# An antibody Fv against a fish S100-type protein

The target was a protein from ray-finned fish (Actinopterygii) containing an S100/CaBP-9k-type calcium-binding subdomain. Its site comprised two helical stretches and an adjoining loop, with hydrophobic side chains lying among charged ones.

Target sequence: MASPGRTELENAIVMLVTEFHDAAKTNTATMQSNEFKSLVSKQLSTLVKESDDQKIVAELMTKMKVKDQENITFGEFWVLVQLLATQVYSEKTEDCKCKLL

Starting Fv: VH: QVQLVQSGAEVKKPGASVKVSCKAFGYLFLFSRIHWVRQAPGQGLEWVGWINPLFGRTRYAQKFQGRVTMTRDTSISTAYMELSRLRSDDTAVYYCARATFERPTAMDSWGQGTMVTVSS VL: DIQMTQSPSSVSASVGDRVTIACQASQYISNDLNWYQQRPGKAPQLLIYKASTLQSGVPSRFSGSGSGTDFTLTINSLQPEDFATYYCQQSRSSPRTFGGGTKLEIK

Predicted complex (target, then binder):
Amino acid sequence: MASPGRTELENAIVMLVTEFHDAAKTNTATMQSNEFKSLVSKQLSTLVKESDDQKIVAELMTKMKVKDQENITFGEFWVLVQLLATQVYSEKTEDCKCKLL
Amino acid sequence: QVQLVQSGAEVKKPGASVKVSCKAFGYLFLFSRIHWVRQAPGQGLEWVGWINPLFGRTRYAQKFQGRVTMTRDTSISTAYMELSRLRSDDTAVYYCARATFERPTAMDSWGQGTMVTVSS
Amino acid sequence: DIQMTQSPSSVSASVGDRVTIACQASQYISNDLNWYQQRPGKAPQLLIYKASTLQSGVPSRFSGSGSGTDFTLTINSLQPEDFATYYCQQSRSSPRTFGGGTKLEIK
């Protein structure tokens, strides 16, 4: 029974998968567009400003290159995760660069 | 074809404020930054700041900190820059410019510019 | 702040000439440098990003080179539409800063 728990990074990966899986209530492997909208508005609302706006959700799905809005795959969701993480990183590194030149 | 269309010229008195708009066409508004750059008559280019429409987050050059506010309205794909407590040396053409998230500091599409004249 | 110094401030040249414009950063910026063209009365347009990569639609007579602190924009075989002001801009750190510009005039 005594095995080491997951690290924080491992927990973050598992949480990404879990959140996608839990949002996909209708199908076992894919989200519908209304489930995606709910996921974004509940779980990403502090990062994606005004995330419950239908036009914002439509732009997100277009950027993810969603092929079928009733069968959004984990791979398509991962595109959004990558975009968000890349932009968080980009802004963080600008903030960390010193203005003391 | 990417296009940025700005609001018209403004004449203001010292101490007033101005709000310039920049409406975006032909791309996903959320997935690019909007930079603001100004150019005083006969002078070079001066960076004012940027807004990330996706996060609603902004960065300003320090000389404008406390006087500039950048906002956006995603429903109409429009960015705004408001500059307050105007001085005569704020007289300039104000440009908005897009930079993609892939190249967030290369301004690859520019609005036509908005002349702001501050005089008494 | 990173200061950008362009030279010369102006240059006179004829159609068909080769022109070089220099840009120097006050500190190391790797290849994080962009070039813009501004025709009279018009907004700037991006020519080159990452020191040497041509923006889509920019003629091949334009080229950029350099790394670190010293950069060059070269225009081979000038055309009438190339008479404009050219700006470098560092993209390494905030705030974004531009060179003072180089005005290219017809001789």

All structures and effects of edits were inferred from computer predictions, not measured. Binder residues carry the prefix H: (heavy chain) or L: (light chain), and target residues have none. Numbering is sequential along each chain.

At the start, CDR-H1 lay against the helix bearing Glu59 and Lys63, while CDR-H2 reached from the loop at Leu47 to the helix bearing Glu91 and Glu94. Each mutant was made from, and compared with, the best design so far, called the reference.

## 1. H:F55L + H:T105D

H:Phe55 in CDR-H2 rested against Leu47, Gln87, Val88 and Glu91, and H:Thr105 in CDR-H3 grazed Glu94. The mutant's predicted interface was about as good as that of the reference, which was retained. The smaller leucine reached only Leu47 and Gln87, and the aspartate made no lasting contact. A new hydrogen bond from H:Asn52 to Gln87 may have offset the lost packing.

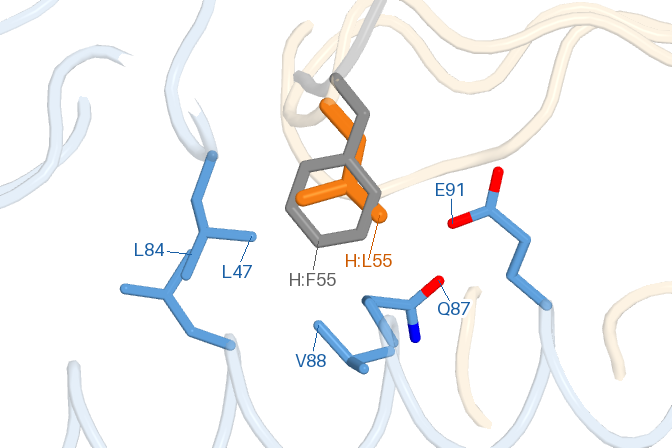
H:F55L with the old side chain in gray, the new in orange, and target residues Leu47, Leu84, Gln87, Val88 and Glu91 in blue. Dashes in these pictures mark polar contacts in a single prediction; some don't hold up in repeat predictions, and the text doesn't count them.

## 2. H:F31D + H:F101Y

H:Phe31 in CDR-H1 lay against Glu59, Leu60 and Lys63, and H:Phe101 in CDR-H3 against Gln87. The edits were predicted to weaken binding greatly and were dropped. The binder could not be placed reliably, so its new contacts were unknown. A carboxylate beside Leu60 and Glu59 was a plausible cause, although neither edit was tested alone.

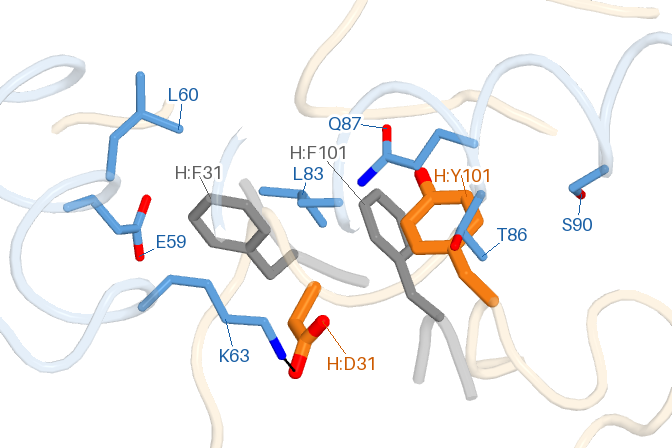
H:F31D + H:F101Y with target residues including Glu59, Leu60, Lys63 and Gln87.

## 3. H:F55L

The ring that touched Leu47, Gln87, Val88 and Glu91 was now the only thing replaced. Modelled binding paralleled the reference, and phenylalanine stayed. Leucine kept the first three contacts, H:Asn52 again bonded to Gln87, and H:Leu54 lost its backbone hydrogen bond with Lys49. An aliphatic side chain apparently covered this patch adequately.

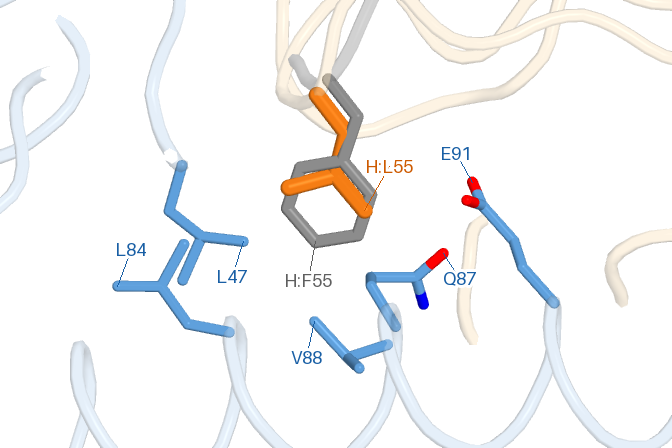
H:F55L among target residues Leu47, Leu84, Gln87, Val88 and Glu91.

## 4. H:G56L + H:T105H

H:Gly56 in CDR-H2 only brushed Lys49, as H:Thr105 did Glu94. The computed interface was better than that of the reference, and both edits were carried forward. Leucine packed against Lys49 and histidine formed a hydrogen bond to Glu94, while H:Arg33 lost its bond to Ser90. Lysine's methylene groups offer a nonpolar surface, and histidine can donate a bond to a carboxylate, so either edit could have supplied the gain.

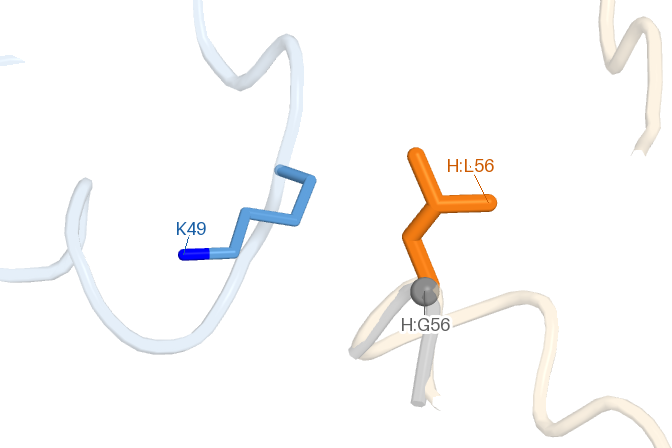
H:G56L beside target Lys49.

## 5. H:L28Q

H:Leu28 in CDR-H1 lay across Glu59, Thr62 and Lys63. The edit left predicted binding about as it was and was not kept. Glutamine bonded to the backbone of Glu59, and H:Phe101 reached Leu83. These gains may have balanced the loss of the backbone bonds from H:Phe29 and H:Leu30 to Glu59, and of H:Leu30's contact with Ile56.

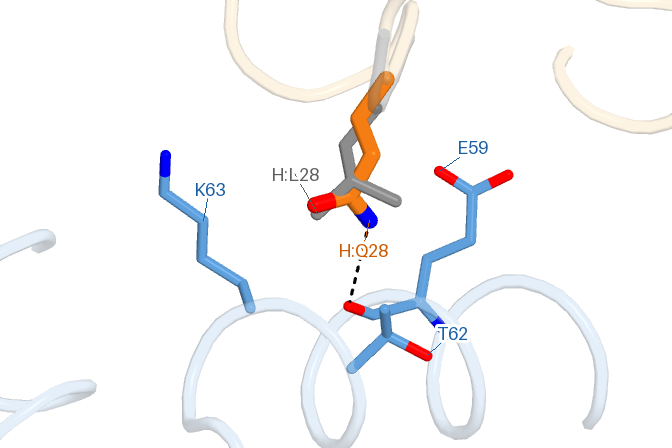
H:L28Q with target residues Glu59, Thr62 and Lys63.

## 6. H:R57D

H:Arg57 in CDR-H2 leaned on Glu91 and formed a salt bridge with it. The mutant's expected binding matched the reference, which stood. Aspartate still touched Glu91, bringing like charges together, and H:Asn52 gained packing there. Tolerance of a charge reversal suggested that the bridge contributed little, as is common when water competes for an ion pair.

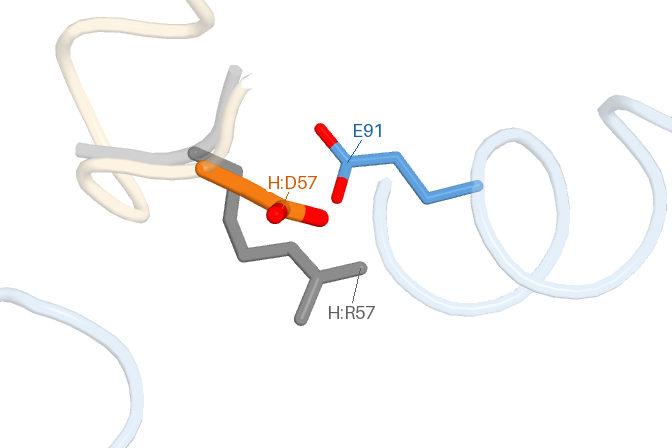
H:R57D beside target Glu91.

## 7. L:S94N

L:Ser94 in CDR-L3 had no stable contact with the target. The predicted interface improved, and this mutant became the reference. Asparagine made a backbone-to-backbone hydrogen bond with Glu94 and a further bond to Asp95, probably anchoring the light chain to this acidic stretch. Elsewhere, H:Arg33 regained Ser90, H:Phe101 gained a backbone bond to Gln87, and H:His105 took over from H:Trp50 in packing against Glu94.

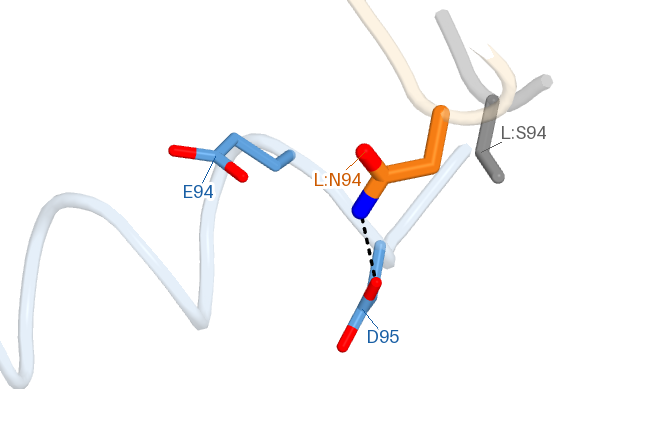
L:S94N with target residues Glu94 and Asp95.

## 8. H:F29N + H:L54V

H:Phe29 made a backbone bond to Glu59, while H:Leu54 touched Val48 and paired with the backbone of Lys49. The edits sharply weakened predicted binding and were discarded. Asparagine merely grazed Lys63, and valine Leu60. The binder shifted, with H:Phe55 taking over Val48 and Lys49 and H:Leu28 losing its hold on Glu59, Thr62 and Lys63. One or both original residues probably helped keep the loops in register with the target.

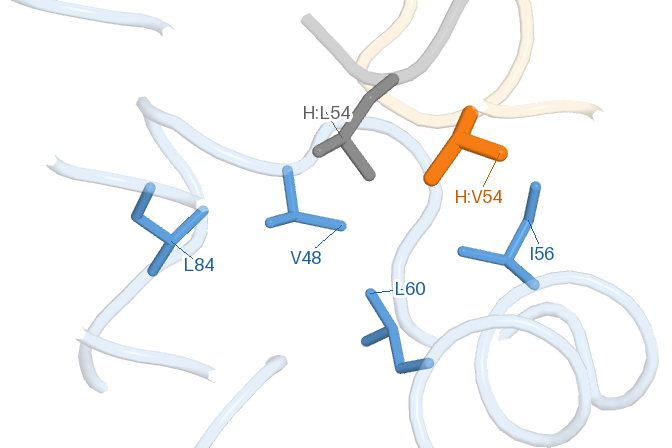
H:L54V with target residues Val48, Ile56, Leu60 and Leu84.

## 9. H:F55P

In the current reference, H:Phe55 contacted Leu47, Leu84, Gln87, Val88 and Glu91. The mutant's modelled binding fell far below the reference, and it was set aside. Proline reached only Leu47 and Gln87, and the bonds from H:Leu54 to Lys49, H:Arg33 to Ser90 and H:Phe101 to Gln87 disappeared. Because leucine had been tolerated with similarly reduced packing, proline's constrained backbone and missing amide hydrogen were the likelier cause.

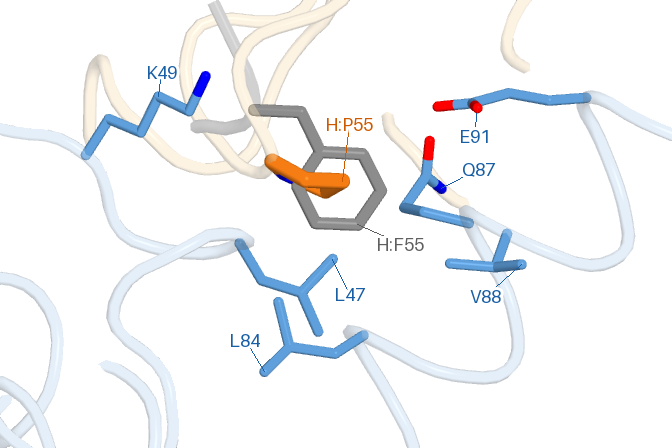
H:F55P with target residues including Leu47, Lys49, Gln87 and Val88.

## 10. H:F31Y

H:Phe31 sat against Leu60, Lys63 and Leu83. With tyrosine, the predicted interface was far worse than that of the reference, so phenylalanine remained. Tyrosine kept these neighbors and added Glu59, so the contacts did not explain the loss. One possibility was the cost of stripping water from a hydroxyl group among leucines.

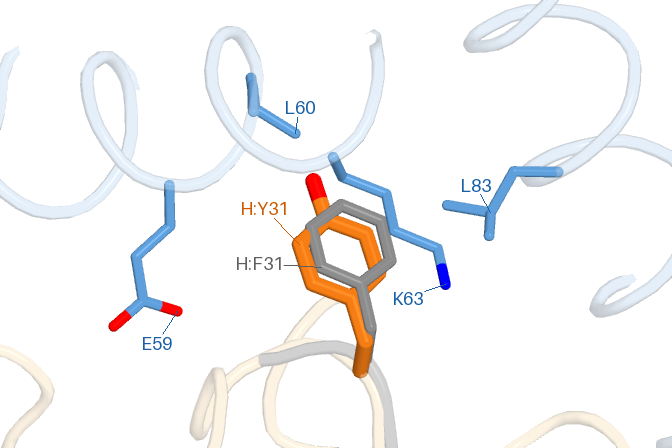
H:F31Y with target residues Glu59, Leu60, Lys63 and Leu83.

## 11. H:R57T + H:T100P

H:Arg57 formed its salt bridge with Glu91, whereas H:Thr100 in CDR-H3 had no persistent target contact. The pair strengthened predicted binding and entered the reference. Threonine at H:57 hydrogen-bonded to Glu91, and H:Phe55 gained a backbone bond to Lys49. Proline did not engage the target but may have stiffened CDR-H3 in a useful shape. The two contributions could not be separated.

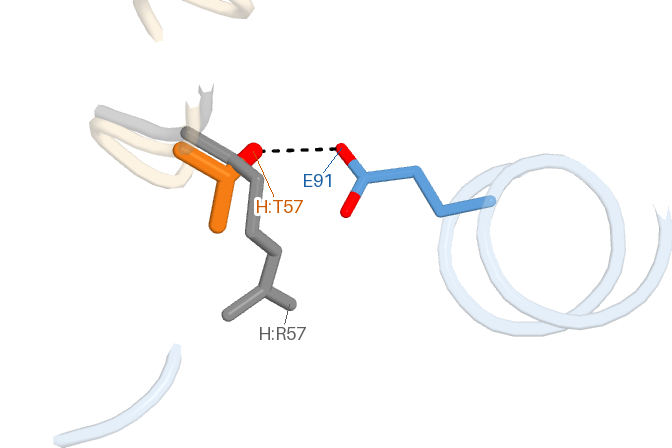
H:R57T beside target Glu91.

## 12. H:R33G + H:N52H

H:Arg33 in CDR-H1 bonded to Ser90 and formed a salt bridge with Glu94, and H:Asn52 in CDR-H2 bonded to Glu91. In computed binding the mutant greatly underperformed the reference and was rejected. Glycine held neither of arginine's partners, histidine bonded to Gln87 instead of Glu91, and the backbone bonds from H:Leu54 and H:Phe55 to Lys49 were lost. Removing the charge, crowding CDR-H2, or both probably disrupted this polar network.

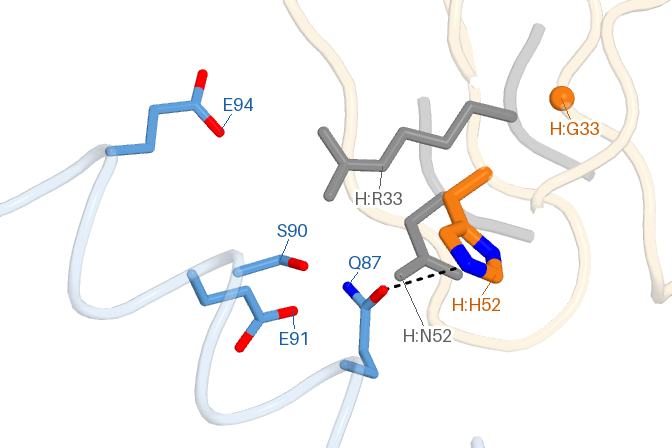
H:R33G + H:N52H with target residues Gln87, Ser90, Glu91 and Glu94.

## 13. H:L28S + H:T57R

H:Leu28 covered Glu59, Thr62 and Lys63, and H:Thr57 bonded to Glu91. The modelled interface was worse than that of the reference, and neither edit was kept. Arginine restored its salt bridge, but serine scarcely reached Glu59. Backbone bonds were lost from H:Phe29 and H:Leu30 to Glu59, and from H:Phe55 to Lys49. Serine may have been too short where leucine or glutamine sufficed, though the reversion at H:57 could also have mattered.

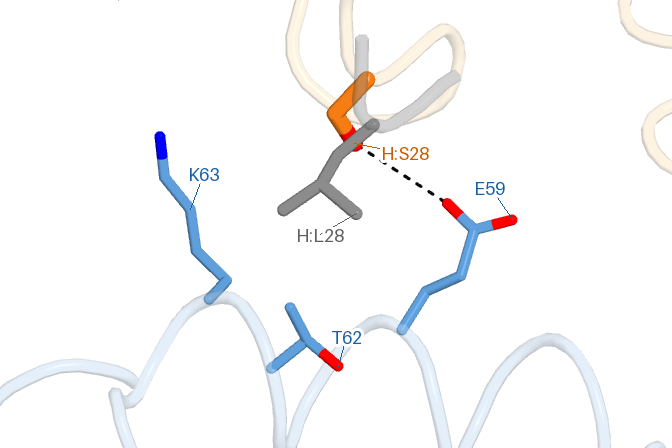
H:L28S with target residues Glu59, Thr62 and Lys63.

## 14. H:L28S + L:N94S

The leucine covering Glu59, Thr62 and Lys63 was replaced again, this time along with L:Asn94, the partner of Glu94 and Asp95. The edits weakened predicted binding, leaving the reference in place. H:Ser28 bonded to Glu59 while H:Phe29 lost its bond there, and L:Ser94 only skimmed the two acids. New contacts from H:Trp50 to Glu94 and L:Arg92 to Cys98 evidently did not compensate. Undoing the favorable L:S94N edit might alone have accounted for the decline.

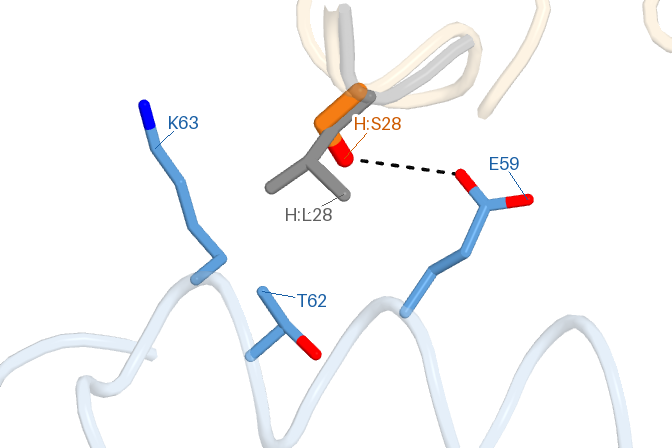
H:L28S beside target residues Glu59, Thr62 and Lys63.

## 15. H:P53L

H:Pro53 in CDR-H2 made no sustained contact with the target. The mutant's expected binding paralleled the reference, and proline was retained. Leucine found no partner either, which probably explained the tolerance. Elsewhere, hydrogen bonds to Lys49, Gln87 and Glu94 gave way to added packing against Glu91 and Leu83.

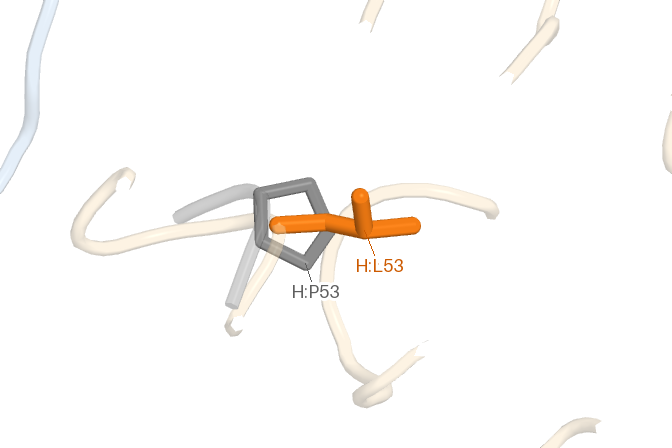
H:P53L, with no target residue near enough to draw.

## 16. L:D32Y

L:Asp32 in CDR-L1 had no regular target partner. The predicted interface was about equal to that of the reference, and the edit was not adopted. Tyrosine also failed to engage the target, suggesting that this position lay outside the site. The loss of a few heavy-chain contacts, including the bond from H:His105 to Glu94, carried no evident cost.

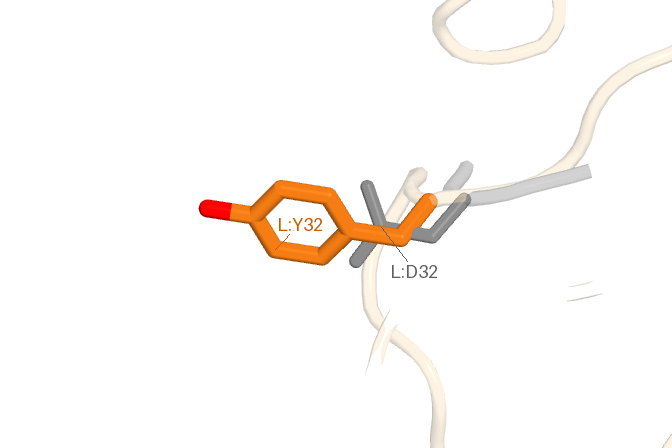
L:D32Y, with no target residue near enough to draw.

## 17. H:F101R + H:E102R

In CDR-H3, H:Phe101 held Gln87 through packing and a backbone bond, and H:Glu102 formed a salt bridge with Lys63. The edits were predicted to weaken binding and were dropped. H:Arg101 touched Leu83 but brought positive charge near Lys63, while H:Arg102 had no stable partner. Exchanging attraction for repulsion at Lys63 was the likely reason, with each edit's share unknown.

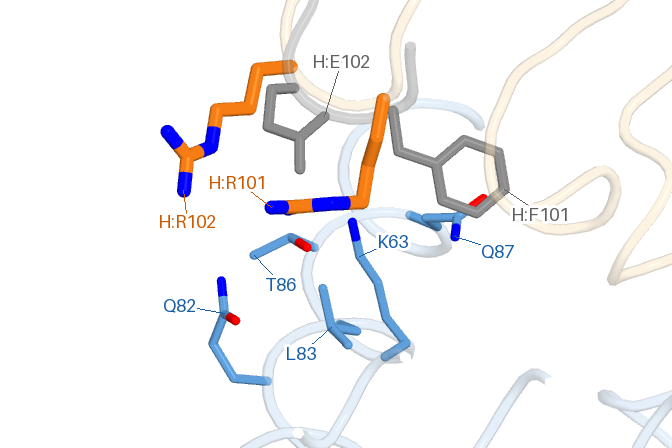
H:F101R + H:E102R with target residues including Lys63, Leu83 and Gln87.

## The final design

The best design was mutant 11, carrying H:G56L + H:R57T + H:T100P + H:T105H + L:S94N. Its predicted binding was far better than that of the starting Fv, and its interface was modelled with confidence.

Final Fv: VH: QVQLVQSGAEVKKPGASVKVSCKAFGYLFLFSRIHWVRQAPGQGLEWVGWINPLFLTTRYAQKFQGRVTMTRDTSISTAYMELSRLRSDDTAVYYCARAPFERPHAMDSWGQGTMVTVSS VL: DIQMTQSPSSVSASVGDRVTIACQASQYISNDLNWYQQRPGKAPQLLIYKASTLQSGVPSRFSGSGSGTDFTLTINSLQPEDFATYYCQQSRSNPRTFGGGTKLEIK

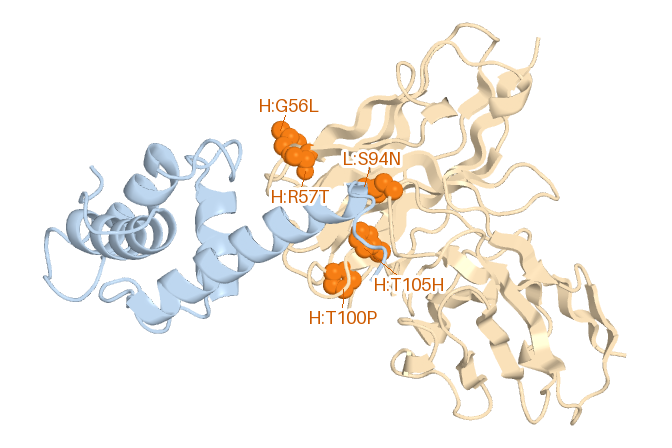
The final complex, with the target in pale blue, the binder in pale orange, and side chains that differ from the start as orange spheres.

## What the target asked of a binder

The predictions favored nonpolar side chains over the target's hydrophobic patches: phenylalanine at H:31 against Leu60 and Leu83, and phenylalanine or leucine at H:55 against Leu47 and Val88. They also favored keeping H:Phe29 and H:Leu54, whose backbones bonded to Glu59 and Lys49, while either leucine or glutamine served at H:28.

Along the acidic stretch of Glu91, Glu94 and Asp95, they favored hydrogen-bond donors. L:Asn94 was the only gain traced to a single edit, and H:Arg33 and H:Asn52 were best kept together. H:His105 helped in combination with H:Leu56 against Lys49, as did H:Thr57 with H:Pro100. Positive charge at H:57 was dispensable.

The predictions disfavored tyrosine at H:31 and proline at H:55 and, on evidence from paired edits, aspartate at H:31, serine at H:28, and arginines at H:101 and H:102 near Lys63. Larger side chains at H:53 and L:32, which did not engage the target, brought no predicted benefit.